Nanobody variants against a Methanopyrus kandleri LAGLIDADG protein

The target was the homing endonuclease LAGLIDADG domain-containing protein from Methanopyrus kandleri.

Target sequence: MVSLDYIAGFFDGEGSVVVRFVRDGRYRAGYRVSTKVVFVQKERDVLEEIHETLGMGHLYRRGSDGVWYLEIYRREDLREFVELIGNRTMVKRDALERLATVLELLEGGVHGSRDGLERIREVWEG

Starting nanobody, numbered sequentially along the chain: QVQLQESGGGLVQAGGSLRLSCAASGSISGIHFMGWYRQAPGKQRELVAHSLRSGITNYADSVKGRFTISRDNAKNTVYLQMNSLKPEDTAVYYCNALITDEGGDVYNYWGQGTQVTVSS

Predicted structure:
Amino acid sequence: MVSLDYIAGFFDGEGSVVVRFVRDGRYRAGYRVSTKVVFVQKERDVLEEIHETLGMGHLYRRGSDGVWYLEIYRREDLREFVELIGNRTMVKRDALERLATVLELLEGGVHGSRDGLERIREVWEG
Amino acid sequence: QVQLQESGGGLVQAGGSLRLSCAASGSISGIHFMGWYRQAPGKQRELVAHSLRSGITNYADSVKGRFTISRDNAKNTVYLQMNSLKPEDTAVYYCNALITDEGGDVYNYWGQGTQVTVSS
Repeated sequence: MVSLDYIAGFFDGEGSVVVRFVRDGRYRAGYRVSTKVVFVQKERDVLEEIHETLGMGHLYRRGSDGVWYLEIYRREDLREFVELIGNRTMVKRDALERLATVLELLEGGVHGSRDGLERIREVWEG
Repeated sequence: QVQLQESGGGLVQAGGSLRLSCAASGSISGIHFMGWYRQAPGKQRELVAHSLRSGITNYADSVKGRFTISRDNAKNTVYLQMNSLKPEDTAVYYCNALITDEGGDVYNYWGQGTQVTVSS
């Protein structure tokens, strides 16, 4: 419905790349790595068009502020998102490139070790 | 055991080129990350470039457009082609890799370093 260039411009302005290191005793290194892409908007309609165009993510309204969110969190979807959108962005280009590197390291399972987890942190934060 | 062996450093005039190589050998199950760091006298070690198995590459801003990282997965070797060298590129260059050994453990490995000196 909307173009990929429109989505990329929207993401530059209203989107975020989120990488968090969440304490989790189920993991050998004590943490899991949570990755997602988020679009935020007061109005539903534009996020619904983006959601239908991409065919990925979870669209919802947060009760605490009444604002609409489109969250993409599955690693396969995130890889596709970066492939489709990354080269079309300007403001978020660097963050999306770092996300791609993080996703590959996670695919290799390196976050089960302290050295691997520290590498992921360095890639994200540096 | 895993070892990283660097080569290709040396002395070159400003504007010149060098190509660094780093070969990983030993008990390797998988190489997730290979890259180059550098350290100039009195400065902290900094990232130069890295490459993932899939071909994803990243470069420090200071070297973009001048340096190219590439991999030969069959030889477990990473290369750094350094063009348009500047005196500011003078440093010891270290190979770094994140490797799963045959025991299944993941560690960072570092080479011994190779000196690159760019004269004005």

All structures and outcomes described here were computed, and none was measured in the laboratory.

In round 1, L52→Q in CDR2 underperformed the starting design by a wide margin in silico. The leucine had rested against target T101, E104 and L105, whereas the glutamine variant could not be placed reliably. A polar amide was probably a poor substitute on this helical surface.

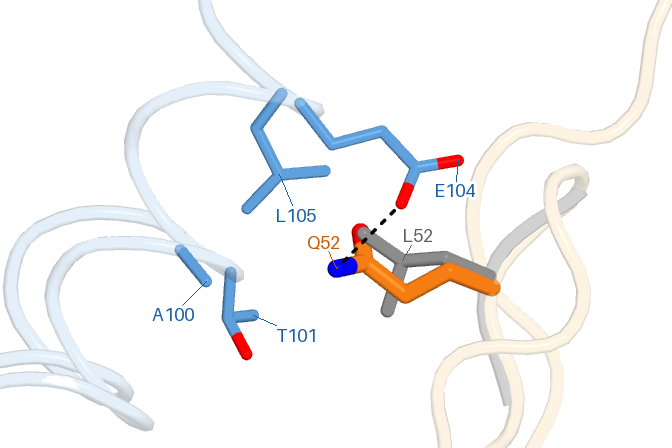
L52→Q near target A100, T101, E104 and L105, with the old side chain gray, the new one orange and target residues blue. These views use one predicted model apiece and draw its polar contacts as dashes; the description keeps to bonds found in a majority of the models.

Round 2 tested H32→L in CDR1, which also greatly underperformed the start. The histidine had lain against target G108 and V110, and no dependable binding mode was predicted with leucine. The flat, polar ring may have fitted this spot better than a branched hydrocarbon.

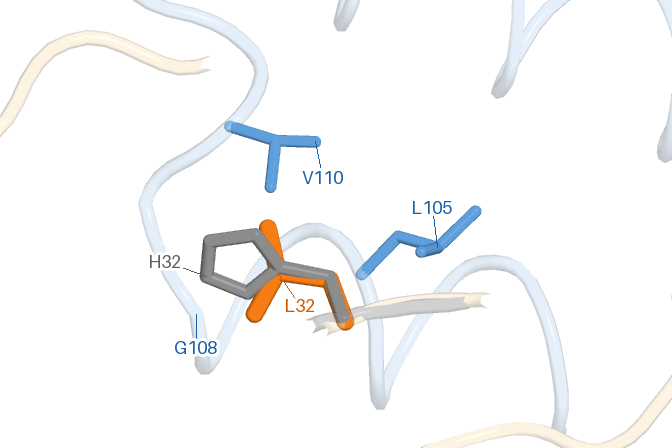
H32→L overlaid on the earlier design's pose, with target L105, G108 and V110.

With L52→K in round 3, the nanobody heavily underperformed the start. Leucine's contacts with target T101, E104 and L105 gave way to an uncertain pose. Although lysine could in principle pair with E104, this result and the glutamine one suggested that nonpolar packing mattered more here.

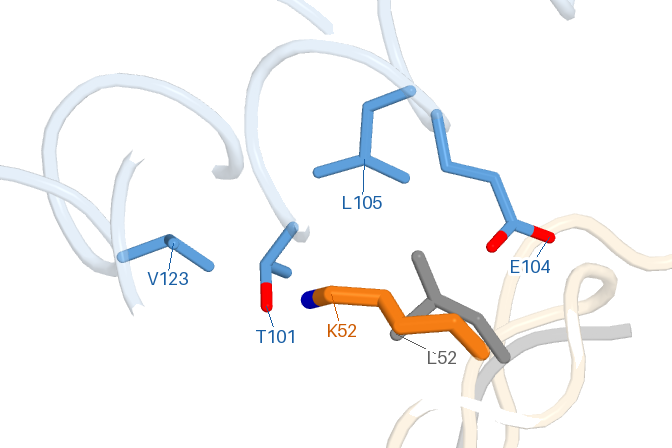
L52→K superimposed on the earlier pose, beside target T101, E104, L105 and V123.

The CDR3 swap Y107→K, in round 4, outperformed the start in silico and became the running best. Both tyrosine and lysine only grazed target D115, so direct contacts did not explain the gain. A positive charge near that aspartate may have offered some longer-range attraction.

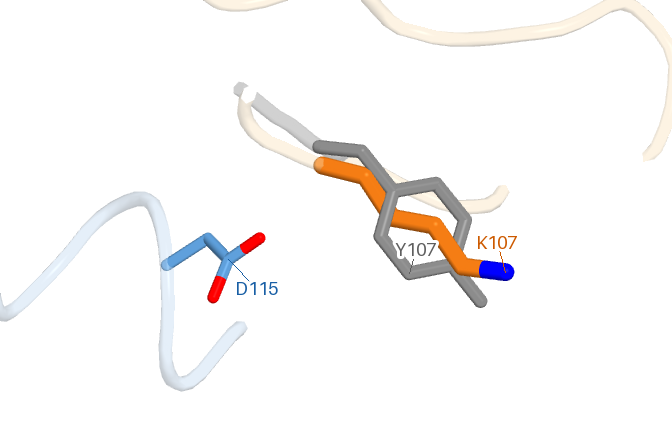
Y107→K beside target D115.

Round 5 added N108→R in CDR3 and markedly underperformed the running best. The asparagine had sat against target D115, hydrogen bonding to it through the backbone, and had also bonded to target R119. The arginine variant had no trustworthy placement, plausibly because it brought a long, positive side chain close to R119.

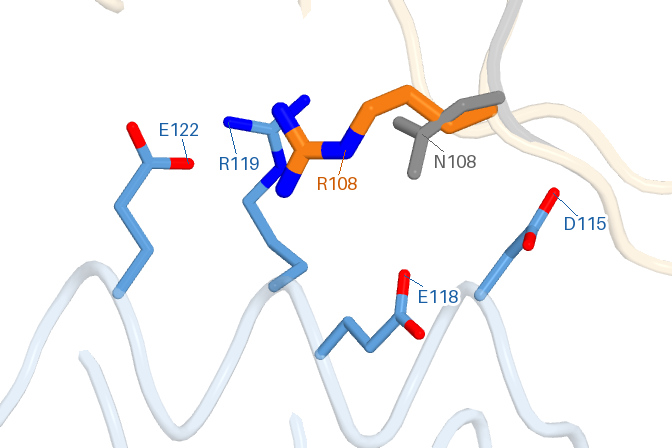
N108→R laid onto the earlier pose, with target D115, E118, R119 and E122.

In round 6, V106→Q in CDR3 substantially underperformed the running best. Valine had contacted target V110 and made a backbone hydrogen bond to target S113. With glutamine the complex could not be modelled with confidence, suggesting that a compact nonpolar side chain helped seat this part of the loop.

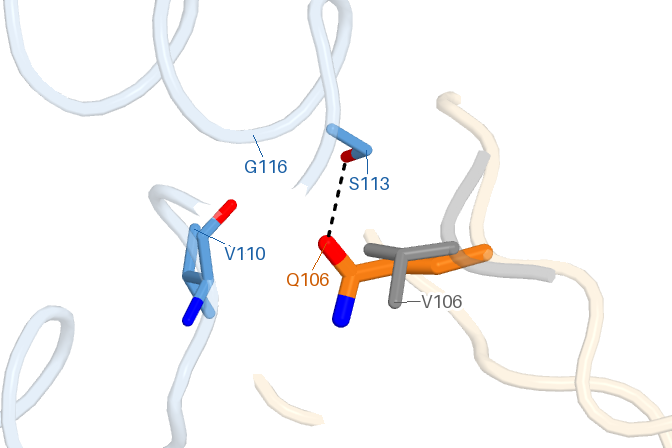
V106→Q with target V110, S113 and G116.

Round 7 introduced F33→V in CDR1, which far outperformed the running best in silico and was carried forward with K107. Phenylalanine had pressed against target R119, while valine only brushed R119 and target L105. Elsewhere, binder L52 regained the contact with L105 seen in the starting design, and binder Y37 lost its hydrogen bond to R119. Removing the bulky ring may have let the neighboring CDR2 settle better against the target.

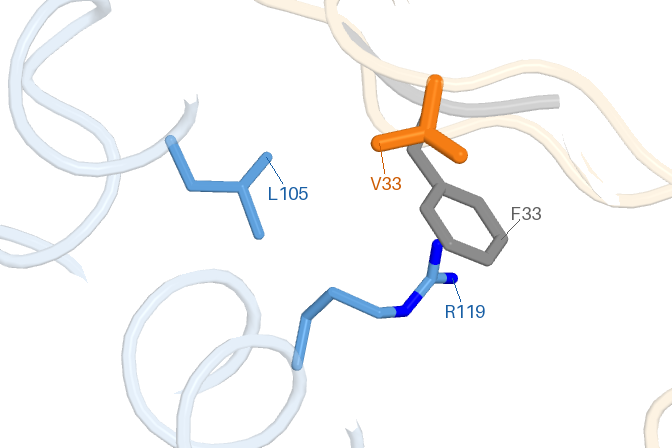
F33→V near target L105 and R119.

N58→R in CDR2, tried in round 8, performed about level with the running best and was not kept. A hydrogen bond to target T101 was exchanged for a salt bridge with target D94 and contact with the positively charged target R98. Binder L52 also lost its contact with target L105. Repulsion from R98 and the lost interactions may have offset the new ion pair.

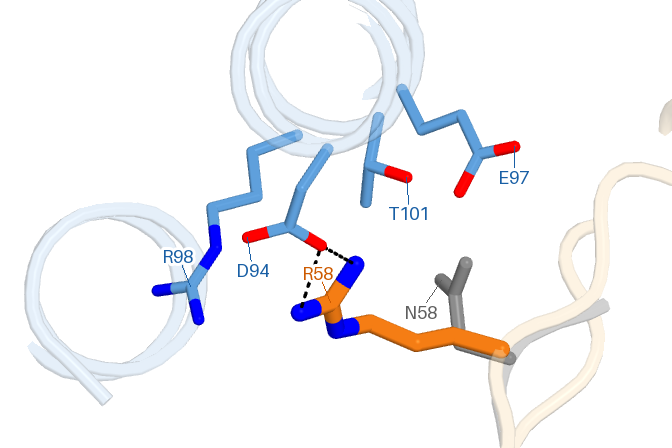
N58→R with target D94, E97, R98 and T101.

In round 9, L98→F in CDR3 underperformed the running best. Phenylalanine touched the same target residues as leucine: V110, D115, G116 and R119. Binder H32 and Y37 gained hydrogen bonds to the target G108 backbone and target R119, respectively, and binder V33 gained packing against target L105. However, binder V106 lost its backbone bond to target S113, and binder N108 lost its bonds to D115 and R119. The larger ring seemed to disturb CDR3 at a cost that the new contacts did not repay.

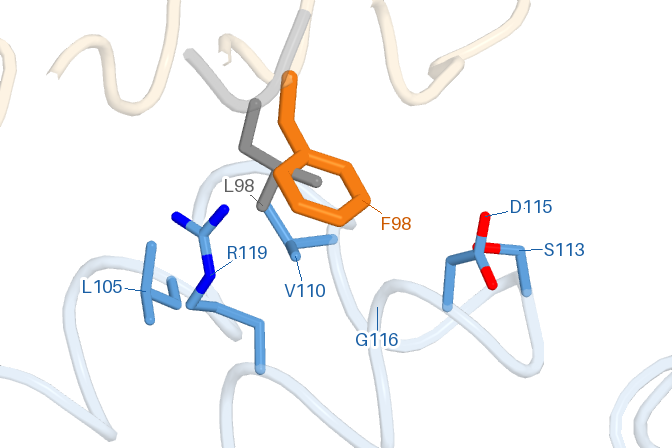
L98→F among target L105, V110, S113, D115, G116 and R119.

Round 10 tried L98→A, and the variant severely underperformed the running best. No convincing complex was predicted. A methyl group was probably too small to span the surface that leucine had covered across target V110, D115, G116 and R119.

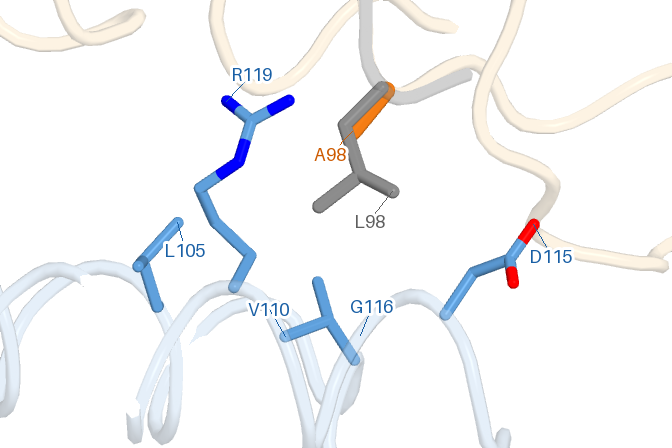
L98→A overlaid on the earlier pose, with target L105, V110, D115, G116 and R119.

L98→W, in round 11, likewise underperformed by a large margin in silico. Its pose was too uncertain for contacts to be assigned, but the indole was presumably too bulky for leucine's place between target V110 and R119. Together with alanine and phenylalanine, it pointed to a narrow preference for size and shape.

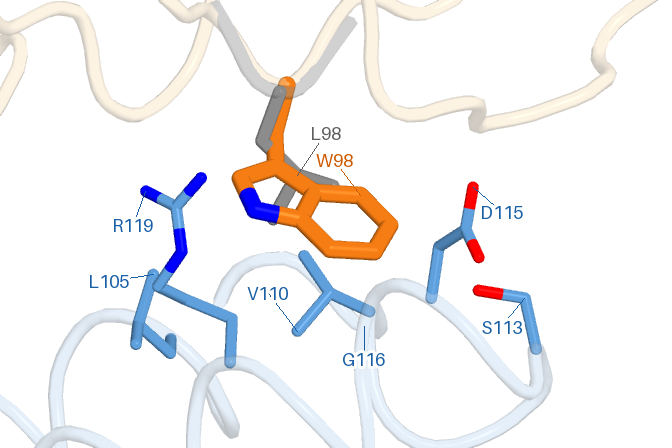
L98→W superimposed on the earlier pose, among target L105, V110, S113, D115, G116 and R119.

In round 12, N108→G underperformed the running best. Glycine preserved the backbone hydrogen bond to target D115 but gave up the packing against it and the hydrogen bond to target R119. The asparagine side chain thus appeared to contribute, although glycine's flexibility may also have loosened the loop.

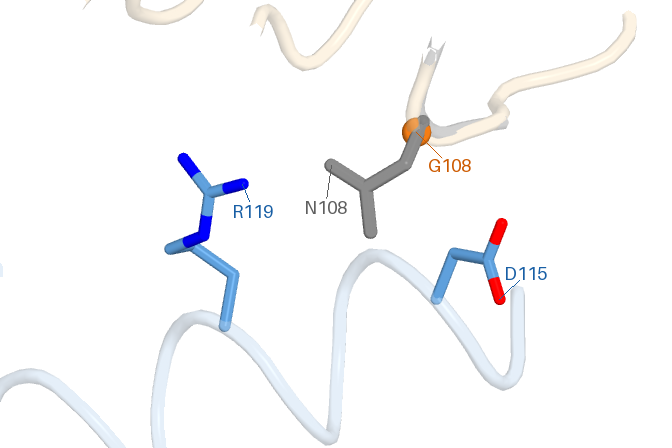
N108→G beside target D115 and R119.

Round 13 made the CDR2 swap R53→P, which outperformed the running best in silico and was retained alongside V33 and K107. Arginine had formed a backbone hydrogen bond to target E104, whereas proline scarcely reached that residue. Meanwhile, binder V33 came to rest against target R119. Proline's own contacts did not account for the gain, but its ring may have held CDR2 in a favorable shape.

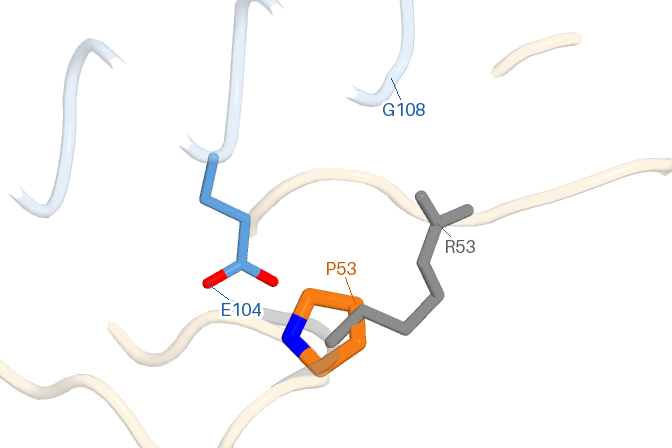
R53→P near target E104 and G108.

When N58→R was repeated in round 14, now with P53 present, it roughly matched the running best and was left out. Arginine again traded the hydrogen bond to target T101 for a salt bridge with target D94, while lying against the like-charged target R98. Binder L52 lost no contact this time, suggesting that the local trade was itself close to neutral.

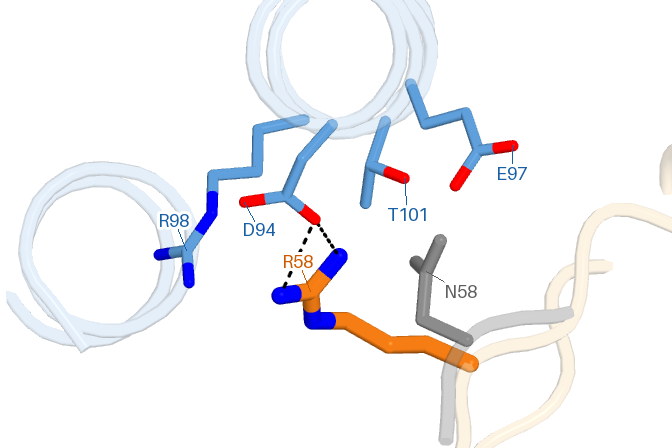
N58→R alongside target D94, E97, R98 and T101.

N108→D underperformed the running best in round 15. Aspartate kept the backbone hydrogen bond to target D115 and formed a salt bridge with target R119, but it no longer packed against D115 and placed a negative charge beside it. A neutral amide seemed better suited to sitting between these opposite charges.

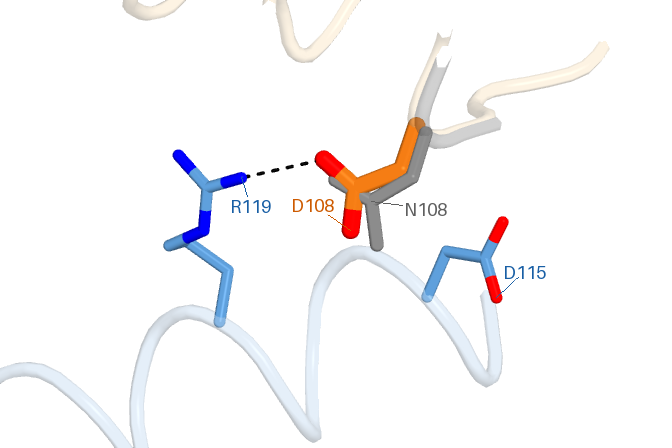
N108→D with target D115 and R119.

Round 16 revisited H32→L, which greatly underperformed the running best in silico. Leucine kept contact with target V110 but not with target G108. Binder V33 and L98 lost their packing against target R119 and G116, respectively, while binder Y37 gained a hydrogen bond to R119 and binder I56 met target T101. These scattered shifts suggested that histidine helped set the nanobody's position on the target.

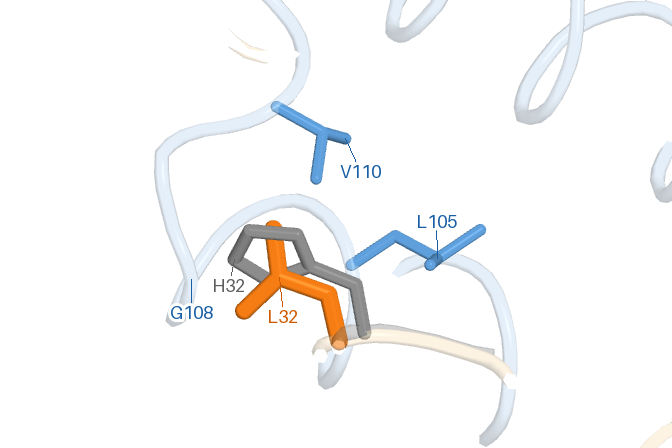
H32→L near target L105, G108 and V110.

The best design overall carried F33→V + R53→P + Y107→K. It far outperformed the starting design in silico, and its interface was predicted with confidence.

Final nanobody: QVQLQESGGGLVQAGGSLRLSCAASGSISGIHVMGWYRQAPGKQRELVAHSLPSGITNYADSVKGRFTISRDNAKNTVYLQMNSLKPEDTAVYYCNALITDEGGDVKNYWGQGTQVTVSS

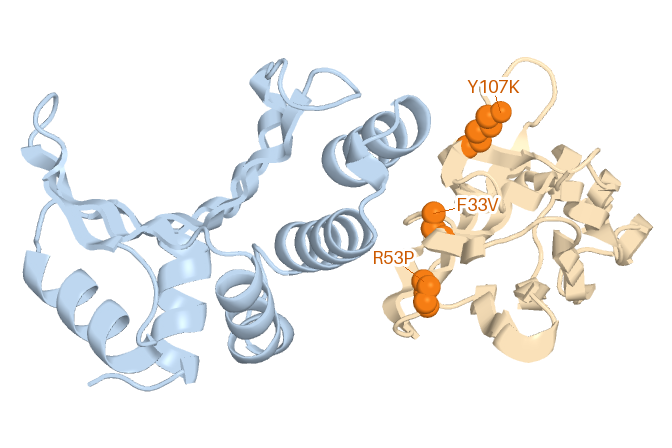
The final complex, with the target pale blue, the nanobody pale orange and the side chains that differ from the start as orange spheres.

Overall, the predictions favored a binder that covered the largely helical target surface from A100 to E122 with closely fitted side chains. On the nanobody, this meant leucine at 52 against target T101, E104 and L105, and leucine at 98 against target V110, D115, G116 and R119. It also meant histidine at 32 and a compact nonpolar valine at 106, both touching target V110, and a neutral asparagine at 108 between D115 and R119. Binder Y37, S54 and N96 hydrogen bonded to target E122, E104 and R119, respectively, and binder I56 contacted target A100, although none of these positions was varied.

At binder positions with lighter contact, the predictions preferred valine to phenylalanine at 33, proline to arginine at 53 and lysine to tyrosine at 107. Position 58 accepted asparagine or arginine about equally. The changes they disfavored were polar or charged replacements at 52, leucine at 32, glutamine at 106, a much smaller or an aromatic residue at 98, and either a charge or the loss of the side chain at 108.